# Designing a Minibinder Against HypA, One Mutation at a Time

Target, hydrogenase maturation factor HypA from *Paraburkholderia* (possibly one domain of it): MHEMSLAQSIRDLIEGEARRNCYRRIREVELEVGQLANVDTSALRFALDVALRGSVASGSAVTIHEPPGHAWCMRCAGTVEVRRRGEGCPACGSYQLAVTDGDQMRVVGMVVD

Starting binder, a 69-residue minibinder: QPERVDFSRDDPRSRLLLFEAEGRYRAVARYVSPNEARVFVYDRDGRLRYVYVFRRINGRWVSVSERRF

Predicted structure:
Amino acid sequence: MHEMSLAQSIRDLIEGEARRNCYRRIREVELEVGQLANVDTSALRFALDVALRGSVASGSAVTIHEPPGHAWCMRCAGTVEVRRRGEGCPACGSYQLAVTDGDQMRVVGMVVD
Amino acid sequence: QPERVDFSRDDPRSRLLLFEAEGRYRAVARYVSPNEARVFVYDRDGRLRYVYVFRRINGRWVSVSERRF
């Protein structure tokens, strides 16, 4: 499951930062996972609960923001909201869409001791 | 007193997570120094497809090179 691999990569990232700066504990982790990022956030949350065990982030509070997706519809000549990759334009049904926003996958920040 | 630590959008590890979220790639980030990192992006067959070089300039990470294969 790629959410478990992604969770491990997140652990490596935040542990690396903690080690570089000598943080003793990570209390909170804030993520941004766009609705178009092809990530199941429920699965990611479960995977993180498992992957963070035994780390400086064990038991941390995880917040996941899920910003909406937007794409330029070439037929409508305008920006439309899209909820999943592969959906057609909600206004006209066209698949001539260029994603402009909502595909983020990143650590926004963390709260440390 | 807890401390808030923010990550830049341009952090090389953000690029790594973006590729891994696609599910078609495996990516590895390596620090060459405190101010230089590289992200190696492999396809599912293990072939190297991209290498990004990032440098930290004035406290901010900047992508300075992309090589495609």
């Amino acid at each position: 499951m790629h959410e478990m691999s992604l969770a491990q990569s997140i652990r490596d990232l935040i542990e690396g930062e903690a080690r570089r700066n000598c943080y003793r504990r990570i209390r909170e982790v804030e993520l941004e996972v766009g609705q178009l990022a092809n990530v199941d956030t429920s699965a990611l949350r479960f995977a993180l609960d498992v992957a963070l065990r035994g780390s400086v982030a064990s038991g941390s509070a995880v917040t996941i923001h899920e910003p909406p997706g937007h794409a330029w519809c070439m037929r409508c000549a305008g920006t439309v909201e899209v909820r999943r990759r592969g959906e057609g334009c909600p206004a006209c049904g066209s698949y001539q869409l260029a994603v402009t926003d909502g595909d983020q996958m990143r650590v926004v920040g963390m709260v440390v001791d | 007193q807890p401390e808030r630590v923010d990550f830049s959008r341009d952090d090389p590890r953000s690029r790594l997570l973006l590729f891994e979220a696609e599910g078609r790639y495996r990516a590895v980030a390596r620090y060459v120094s405190p101010n230089e990192a590289r992200v190696f992006v492999y396809d599912r067959d293990g072939r190297l497809r991209y290498v990004y070089v990032f440098r930290r300039i004035n406290g901010r990470w900047v992508s300075v090179s992309e090589r495609r294969f």

## The site and the starting binder

HypA helps deliver nickel to hydrogenase enzymes. The site studied here combined one face of a target helix (H2, L6, S9, I10, L13, E17) with target strands, chiefly the stretch from M105 to D113, plus R27, E30 and E32. Loop residues such as Y23, N38, R85 and Q104 lay around the edge. The surface was therefore mixed: oily side chains (L6, I10, L13, M105, V107, M110, V112) sat among acids (E17, E30, E32) and bases (R27, R106).

The starting binder met this surface with two elements. Its first strand ran alongside the target's edge strand, with backbone hydrogen bonds from binder E3, V5 and F7 to target V112, M110 and V108. Its first helix placed L17 over the oily patch and R13 beside target E17. Binder R4 and R9 formed salt bridges with target E30 and E32.

Each variant below carried one new mutation and was compared with the incumbent, the best design so far. A variant predicted to be better became the new incumbent; otherwise the incumbent stayed. The structures and the effects on binding were all computed, sensible guesses from a structure prediction model at best, and nothing was measured in a laboratory.

## L17->V

Looked at L17->V first. Predicted call: reduces binding, by a wide margin. In the starting binder, L17 sat on the first helix and touched target L6, S9, I10, L13, M105 and R106, the broadest reach of any helix residue. Valine is also oily but smaller, and the model could not place the variant reliably, so its new contacts could not be read. A plausible inference is that this spot depended on leucine's particular size and shape. The starting binder remained the incumbent.

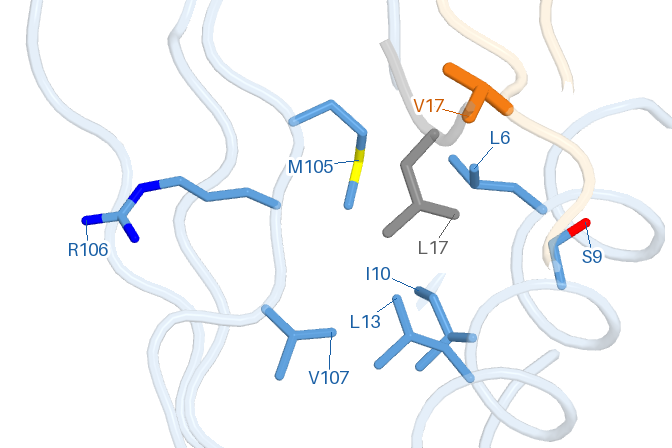
Close-up of L17->V, with the variant laid onto the earlier design's pose: old side chain gray, new one orange, and target residues L6, S9, I10, L13, M105, R106 and V107 blue. Here and below, any dashes link polar atoms that lie close in one sampled model; the discussion ignores those that don't recur across predictions.

## R9->F

If R9->F was applied to the binder, binding was predicted to go down sharply. R9 lay in the loop after the first strand, where it formed a salt bridge with target E32 and rested against target R106, a neighbor of like charge. Phenylalanine carries no charge, so it could not keep the salt bridge, and that loss probably contributed. The variant's own placement was too uncertain to show what the ring did instead. The incumbent was unchanged.

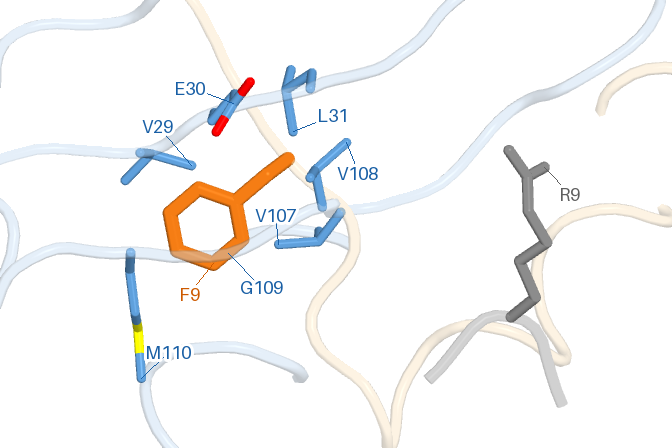
Close-up of R9->F, with the variant laid onto the earlier design's pose and target residues V29, E30, L31, V107, V108, G109 and M110 drawn.

## A29->V

Were the binder to take on A29->V, the predicted result would be an improvement in binding, a clear one. A29 sat on the binder's second strand and had no lasting contact with the target, and neither did the valine that replaced it. The one recorded change at the interface was a loss: binder F7 no longer touched target L13. The contacts therefore did not explain the gain. Valine is larger and oilier than alanine, so the benefit may have arisen within the binder itself, but that is only an inference. The variant with V29 became the new incumbent.

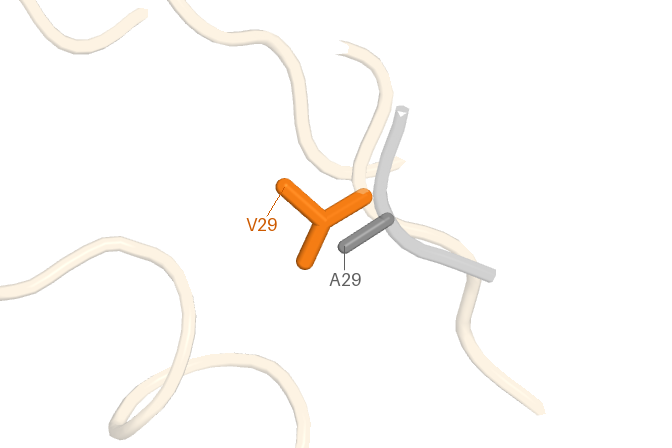
Close-up of A29->V, with no target residue close enough to be drawn.

## L17->M

Looked at L17->M next, on the incumbent carrying V29. Predicted call: reduces binding, again by a wide margin. L17 now touched target S9, I10, L13, M105 and R106. Methionine is oily and roughly as large as leucine, but its chain is unbranched, and the model again gave no dependable placement. Oiliness alone did not seem to be enough here; shape probably mattered too. The incumbent stayed.

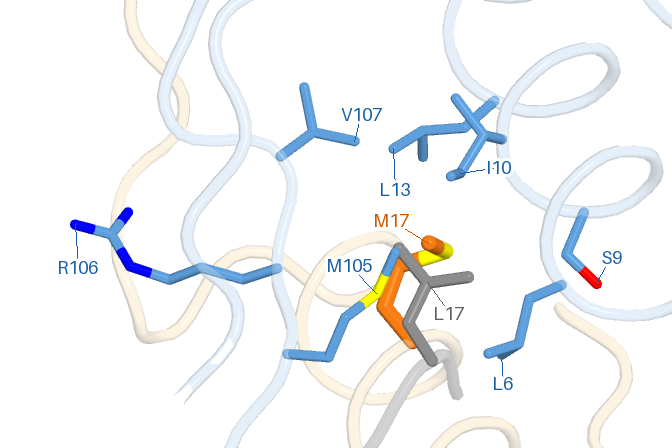
Close-up of L17->M, with target residues L6, S9, I10, L13, M105, R106 and V107 drawn.

## L17->Y

If L17->Y was applied to the binder, binding was predicted to go down by a large amount. The same leucine contacts with target S9, I10, L13, M105 and R106 were at stake. Tyrosine brought a bulky aromatic ring with a polar hydroxyl, and the resulting pose could not be trusted. The likely reason is a poor match in size and polarity to a space that leucine had suited. The incumbent was kept.

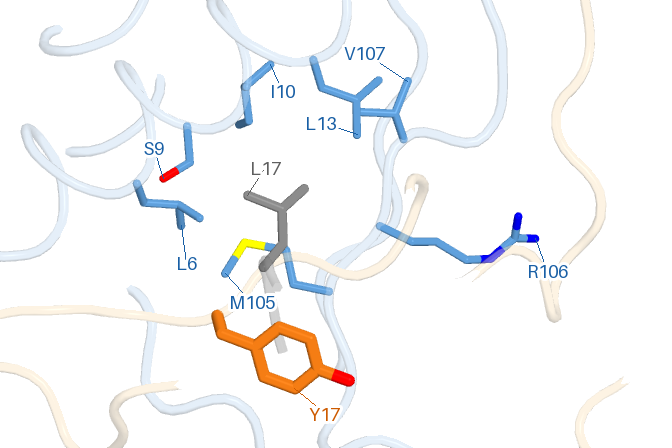
Close-up of L17->Y, with target residues L6, S9, I10, L13, M105, R106 and V107 drawn.

## S14->I

Were the binder to take on S14->I, the predicted result would be a loss of binding, and a large one. S14 sat one helical turn before L17 and made only glancing contact with target M105 and R106. Isoleucine reached further, touching target L13 and V107, while binder F7 regained its contact with L13. In exchange, binder L17 lost its contacts with L13 and R106. The new oily contact may have come at the expense of L17, which would make it a poor trade. The incumbent did not change.

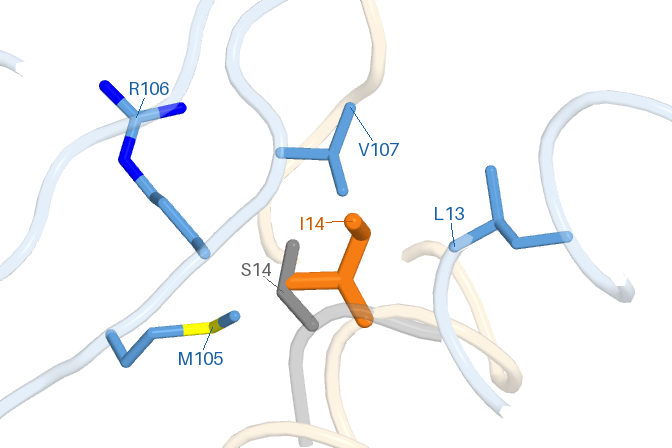
Close-up of S14->I, with target residues L13, M105, R106 and V107 drawn.

## L17->I

Looked at L17->I, the closest relative of leucine. Predicted call: reduces binding, by a wide margin. Isoleucine has the same atoms as leucine, with the branch in a different place. Even so, the contacts L17 had made with target S9, I10, L13, M105 and R106 could not be confirmed for I17, because its pose was unreliable. With size and oiliness matched, side-chain shape is the likeliest explanation. The incumbent held.

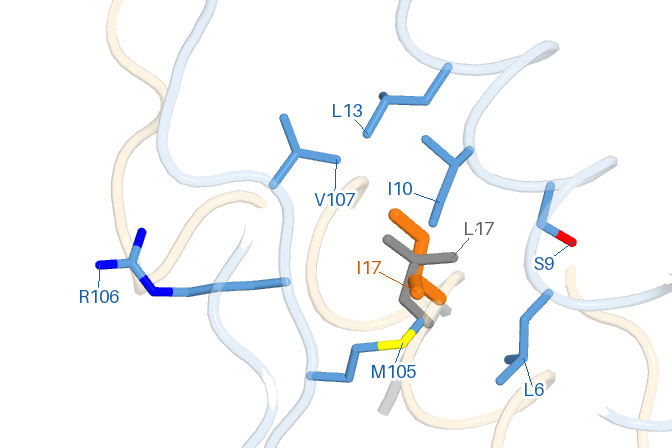
Close-up of L17->I, with target residues L6, S9, I10, L13, M105, R106 and V107 drawn.

## S14->A

If S14->A was applied to the binder, binding was predicted to go down sharply. Alanine removed serine's hydroxyl and, with it, the light contact with target M105 and R106. Nearby, binder R13 lost its salt bridge with target E17, though it also moved away from the like-charged target R20. Binder L17 lost L13, while F7 gained it. The broken salt bridge may have been the main cost. The incumbent remained in place.

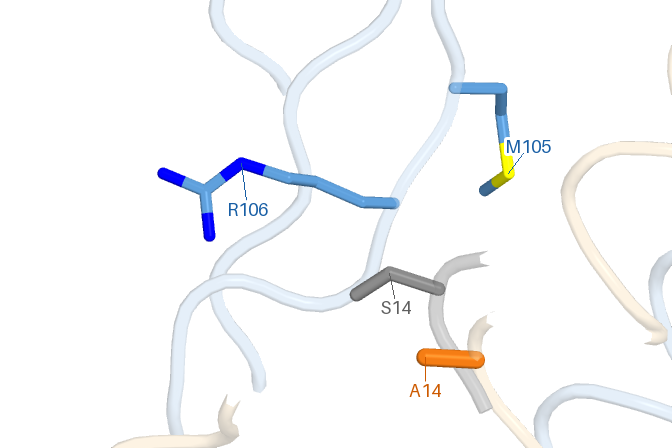
Close-up of S14->A, with target residues M105 and R106 drawn.

## A21->L

Were the binder to take on A21->L, the predicted result would be a large loss of binding. A21 lay toward the end of the first helix, where its small side chain rested on target M105 and its backbone hydrogen-bonded to target H2. Leucine is considerably larger, and the model could not settle on a pose. The simplest inference is that there was little room for the extra bulk. The incumbent was retained.

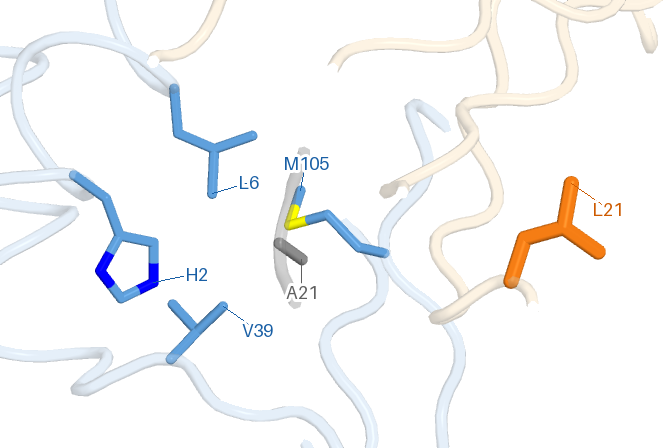
Close-up of A21->L, with the variant laid onto the earlier design's pose and target residues H2, L6, V39 and M105 drawn.

## L16->K

Looked at L16->K, an exchange of an oily side chain for a positively charged one. Predicted call: reduces binding, by a wide margin. L16, on the first helix, only grazed target S9, so the contact at risk was too small to account for the size of the drop. The lysine's placement was uncertain as well. Putting a charge where an oily group had been may have disturbed the binder itself, but the contacts could not show it. The incumbent stood.

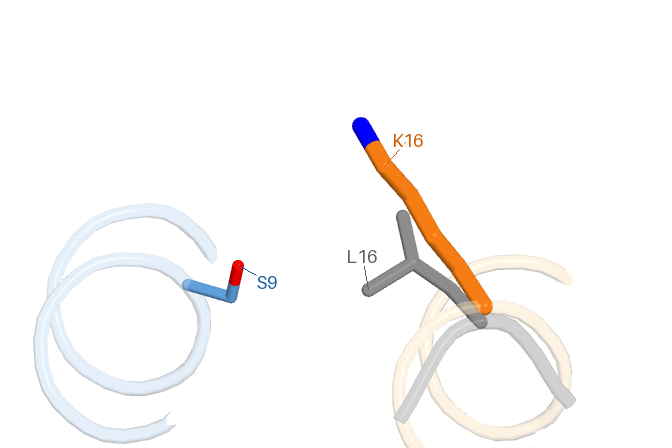
Close-up of L16->K, with target residue S9 drawn.

## G23->Y

If G23->Y was applied to the binder, binding was predicted to go down by a large amount. G23 sat in the loop after the first helix and only brushed target H2. Tyrosine made no lasting contact of its own, although binder R24 now touched H2 and binder F7 touched L13. On contacts alone the variant looked no poorer, so they did not explain the result. A large ring in place of glycine, which has no side chain, may simply have been too bulky for the loop. The incumbent was not replaced.

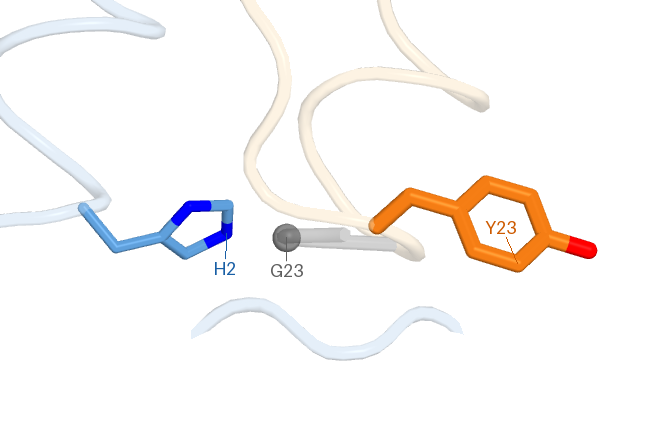
Close-up of G23->Y, with target residue H2 drawn.

## F7->Y

Were the binder to take on F7->Y, the predicted result would be a large loss of binding. F7, on the first strand, lay against target E17, V107, G109 and M110, while its backbone paired with V108. Tyrosine keeps the aromatic ring but adds a hydroxyl, and no reliable pose emerged. The added polar group probably sat badly in a largely oily setting. The incumbent carried on.

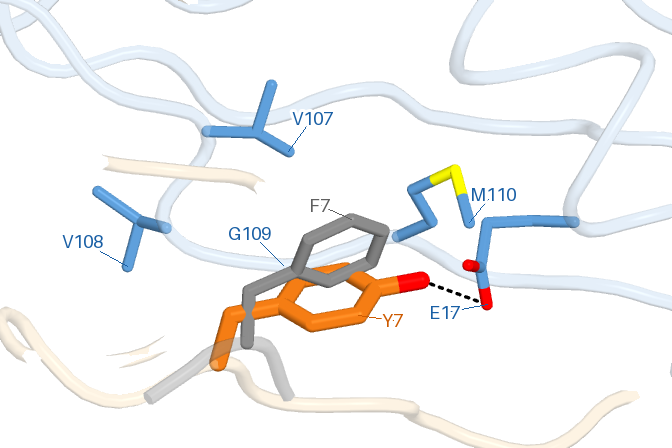
Close-up of F7->Y, with target residues E17, V107, V108, G109 and M110 drawn.

## E3->F

Looked at E3->F, at the start of the first strand. Predicted call: reduces binding, by a wide margin. E3 had hydrogen-bonded to target V112 through its backbone, and F3 kept that bond. The new ring also touched target Y23 and V112, while the neighboring binder R4 lost its contact with G109. That small loss hardly explained so large a drop. Removing glutamate's negative charge may have mattered, though no recorded contact showed how. The incumbent was untouched.

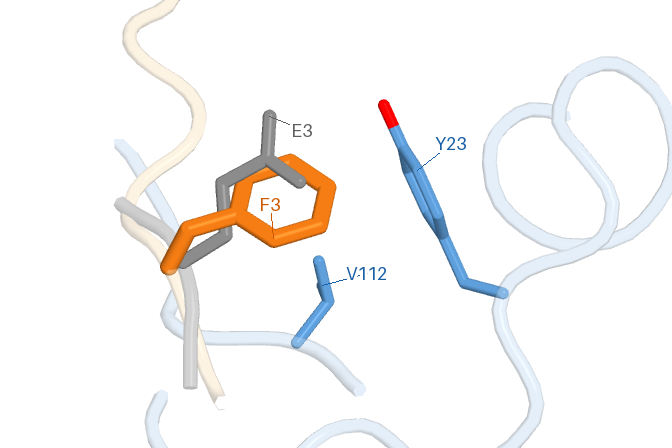
Close-up of E3->F, with target residues Y23 and V112 drawn.

## S14->N

If S14->N was applied to the binder, binding was predicted to go up, and by a large amount. Serine had barely reached target M105 and R106. Asparagine's longer polar side chain lay against R106 and hydrogen-bonded to the backbone of target V107, and binder F7 regained its contact with L13. The new hydrogen bond is the likeliest source of the gain, since neither isoleucine nor alanine at this position could offer one from its side chain. The variant with V29 and N14 became the new incumbent.

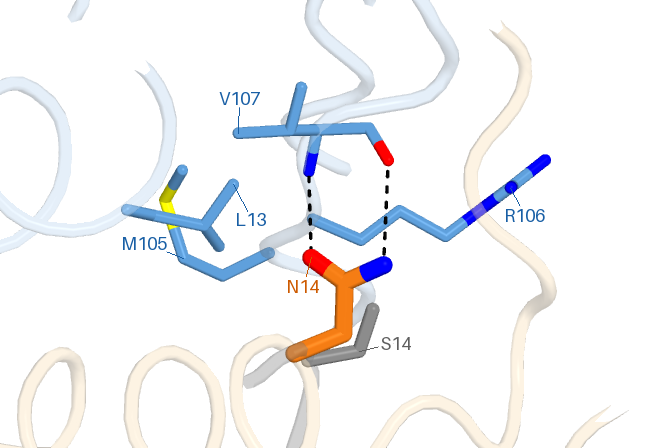
Close-up of S14->N, with target residues L13, M105, R106 and V107 drawn.

## R56->D

Were the binder to take on R56->D, the predicted result would be a loss of binding, clear but not among the largest. R56 sat on the binder's fourth strand without a steady contact with the target, and D56 had none either. The mutation reversed the charge, which could act over a distance or within the binder, but the contacts did not explain the drop. The incumbent, with V29 and N14, stayed.

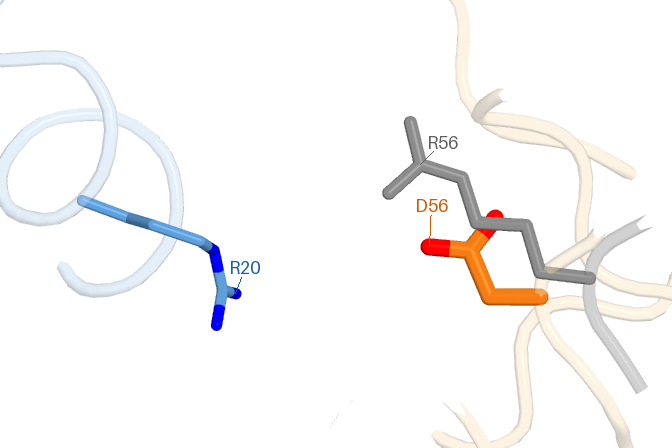
Close-up of R56->D, with target residue R20 drawn.

## P2->A

Looked at P2->A, near the binder's front end. Predicted call: does essentially nothing to binding. P2 had rested against target R27. The smaller alanine gave that up for faint touches on target V111, V112 and D113. The likely reading is that P2's contact contributed little. With no gain to carry forward, the incumbent kept P2.

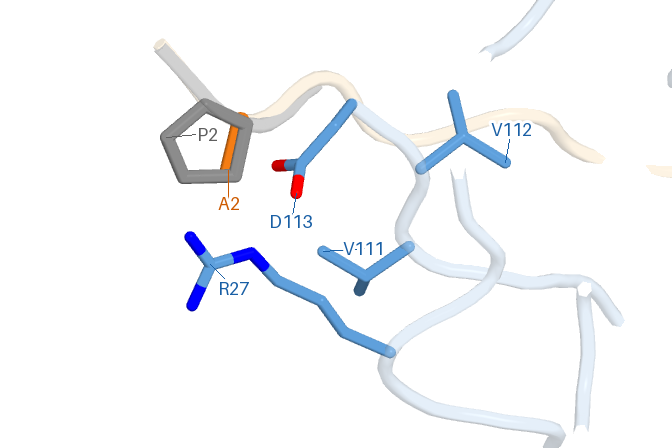
Close-up of P2->A, with target residues R27, V111, V112 and D113 drawn.

## A21->Q

If A21->Q was applied to the binder, binding was predicted to go down sharply. On paper, Q21 was busy: its side chain hydrogen-bonded to the backbone of target A37, D103 and M105 and touched Q104, and its own backbone bonded to H2. Elsewhere, though, binder F7 lost L13, L17 lost S9, and E22 lost its backbone hydrogen bond to target N38. The larger side chain may have gained its contacts by disturbing better ones around it. The incumbent was kept.

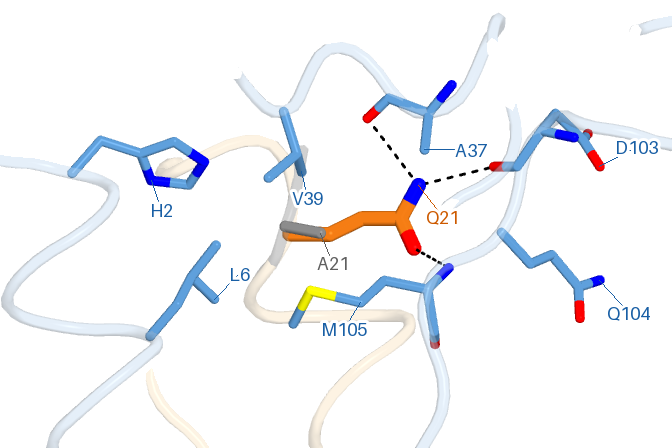
Close-up of A21->Q, with target residues H2, L6, A37, V39, D103, Q104 and M105 drawn.

## The final design

The best design overall carried two mutations, A29->V and S14->N, and was predicted to bind far better than the starting binder. Its computed interface was a confident one. It kept the strand pairing and the salt bridges to target E17, E30 and E32, and binder E22 now also paired with target R85.

Final binder: QPERVDFSRDDPRNRLLLFEAEGRYRAVVRYVSPNEARVFVYDRDGRLRYVYVFRRINGRWVSVSERRF

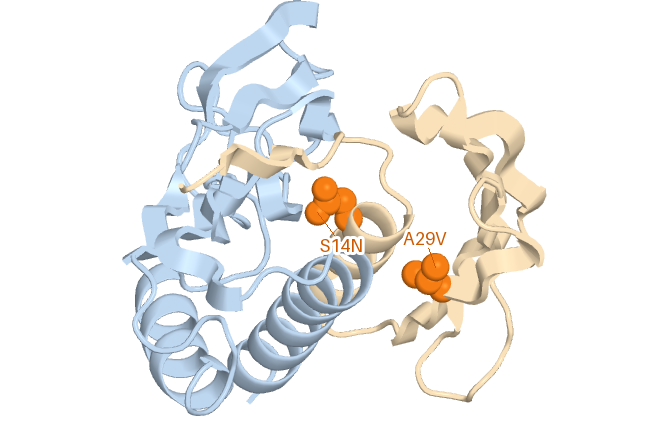
The whole final complex, with the target pale blue, the binder pale orange, and the side chains that differ from the start shown as orange spheres.

## What this target wants from a binder

The predictions favored a binder whose first strand pairs with the target's edge strand and whose first helix covers the oily patch beside it. On the helix, position 17 called for leucine specifically: valine, methionine, isoleucine and tyrosine were all predicted to be much worse. Position 14 favored a polar side chain long enough to hydrogen-bond to the backbone of V107. Asparagine did this, while oily isoleucine and small alanine both fell well short. Position 21 favored alanine, and two larger side chains failed there, one of them despite many new contacts.

On the strand and the loop after it, position 7 favored a purely oily aromatic ring over one with a hydroxyl. Position 9 favored arginine, which can pair with E32, although only phenylalanine was tried against it. Glutamate was preferred to phenylalanine at position 3, for reasons the contacts left open. Position 2 appeared tolerant, at least of alanine.

Away from the main contacts, the lessons were less certain. Valine at position 29 helped, while changes at L16, G23 and R56 hurt, and none of these effects could be traced to the interface. The predictions therefore advise against judging a mutation by its contact list alone. They favored protecting the well-fitted residues first, then looking for a lightly used position, as S14 was, where a polar side chain can reach an unused piece of target backbone.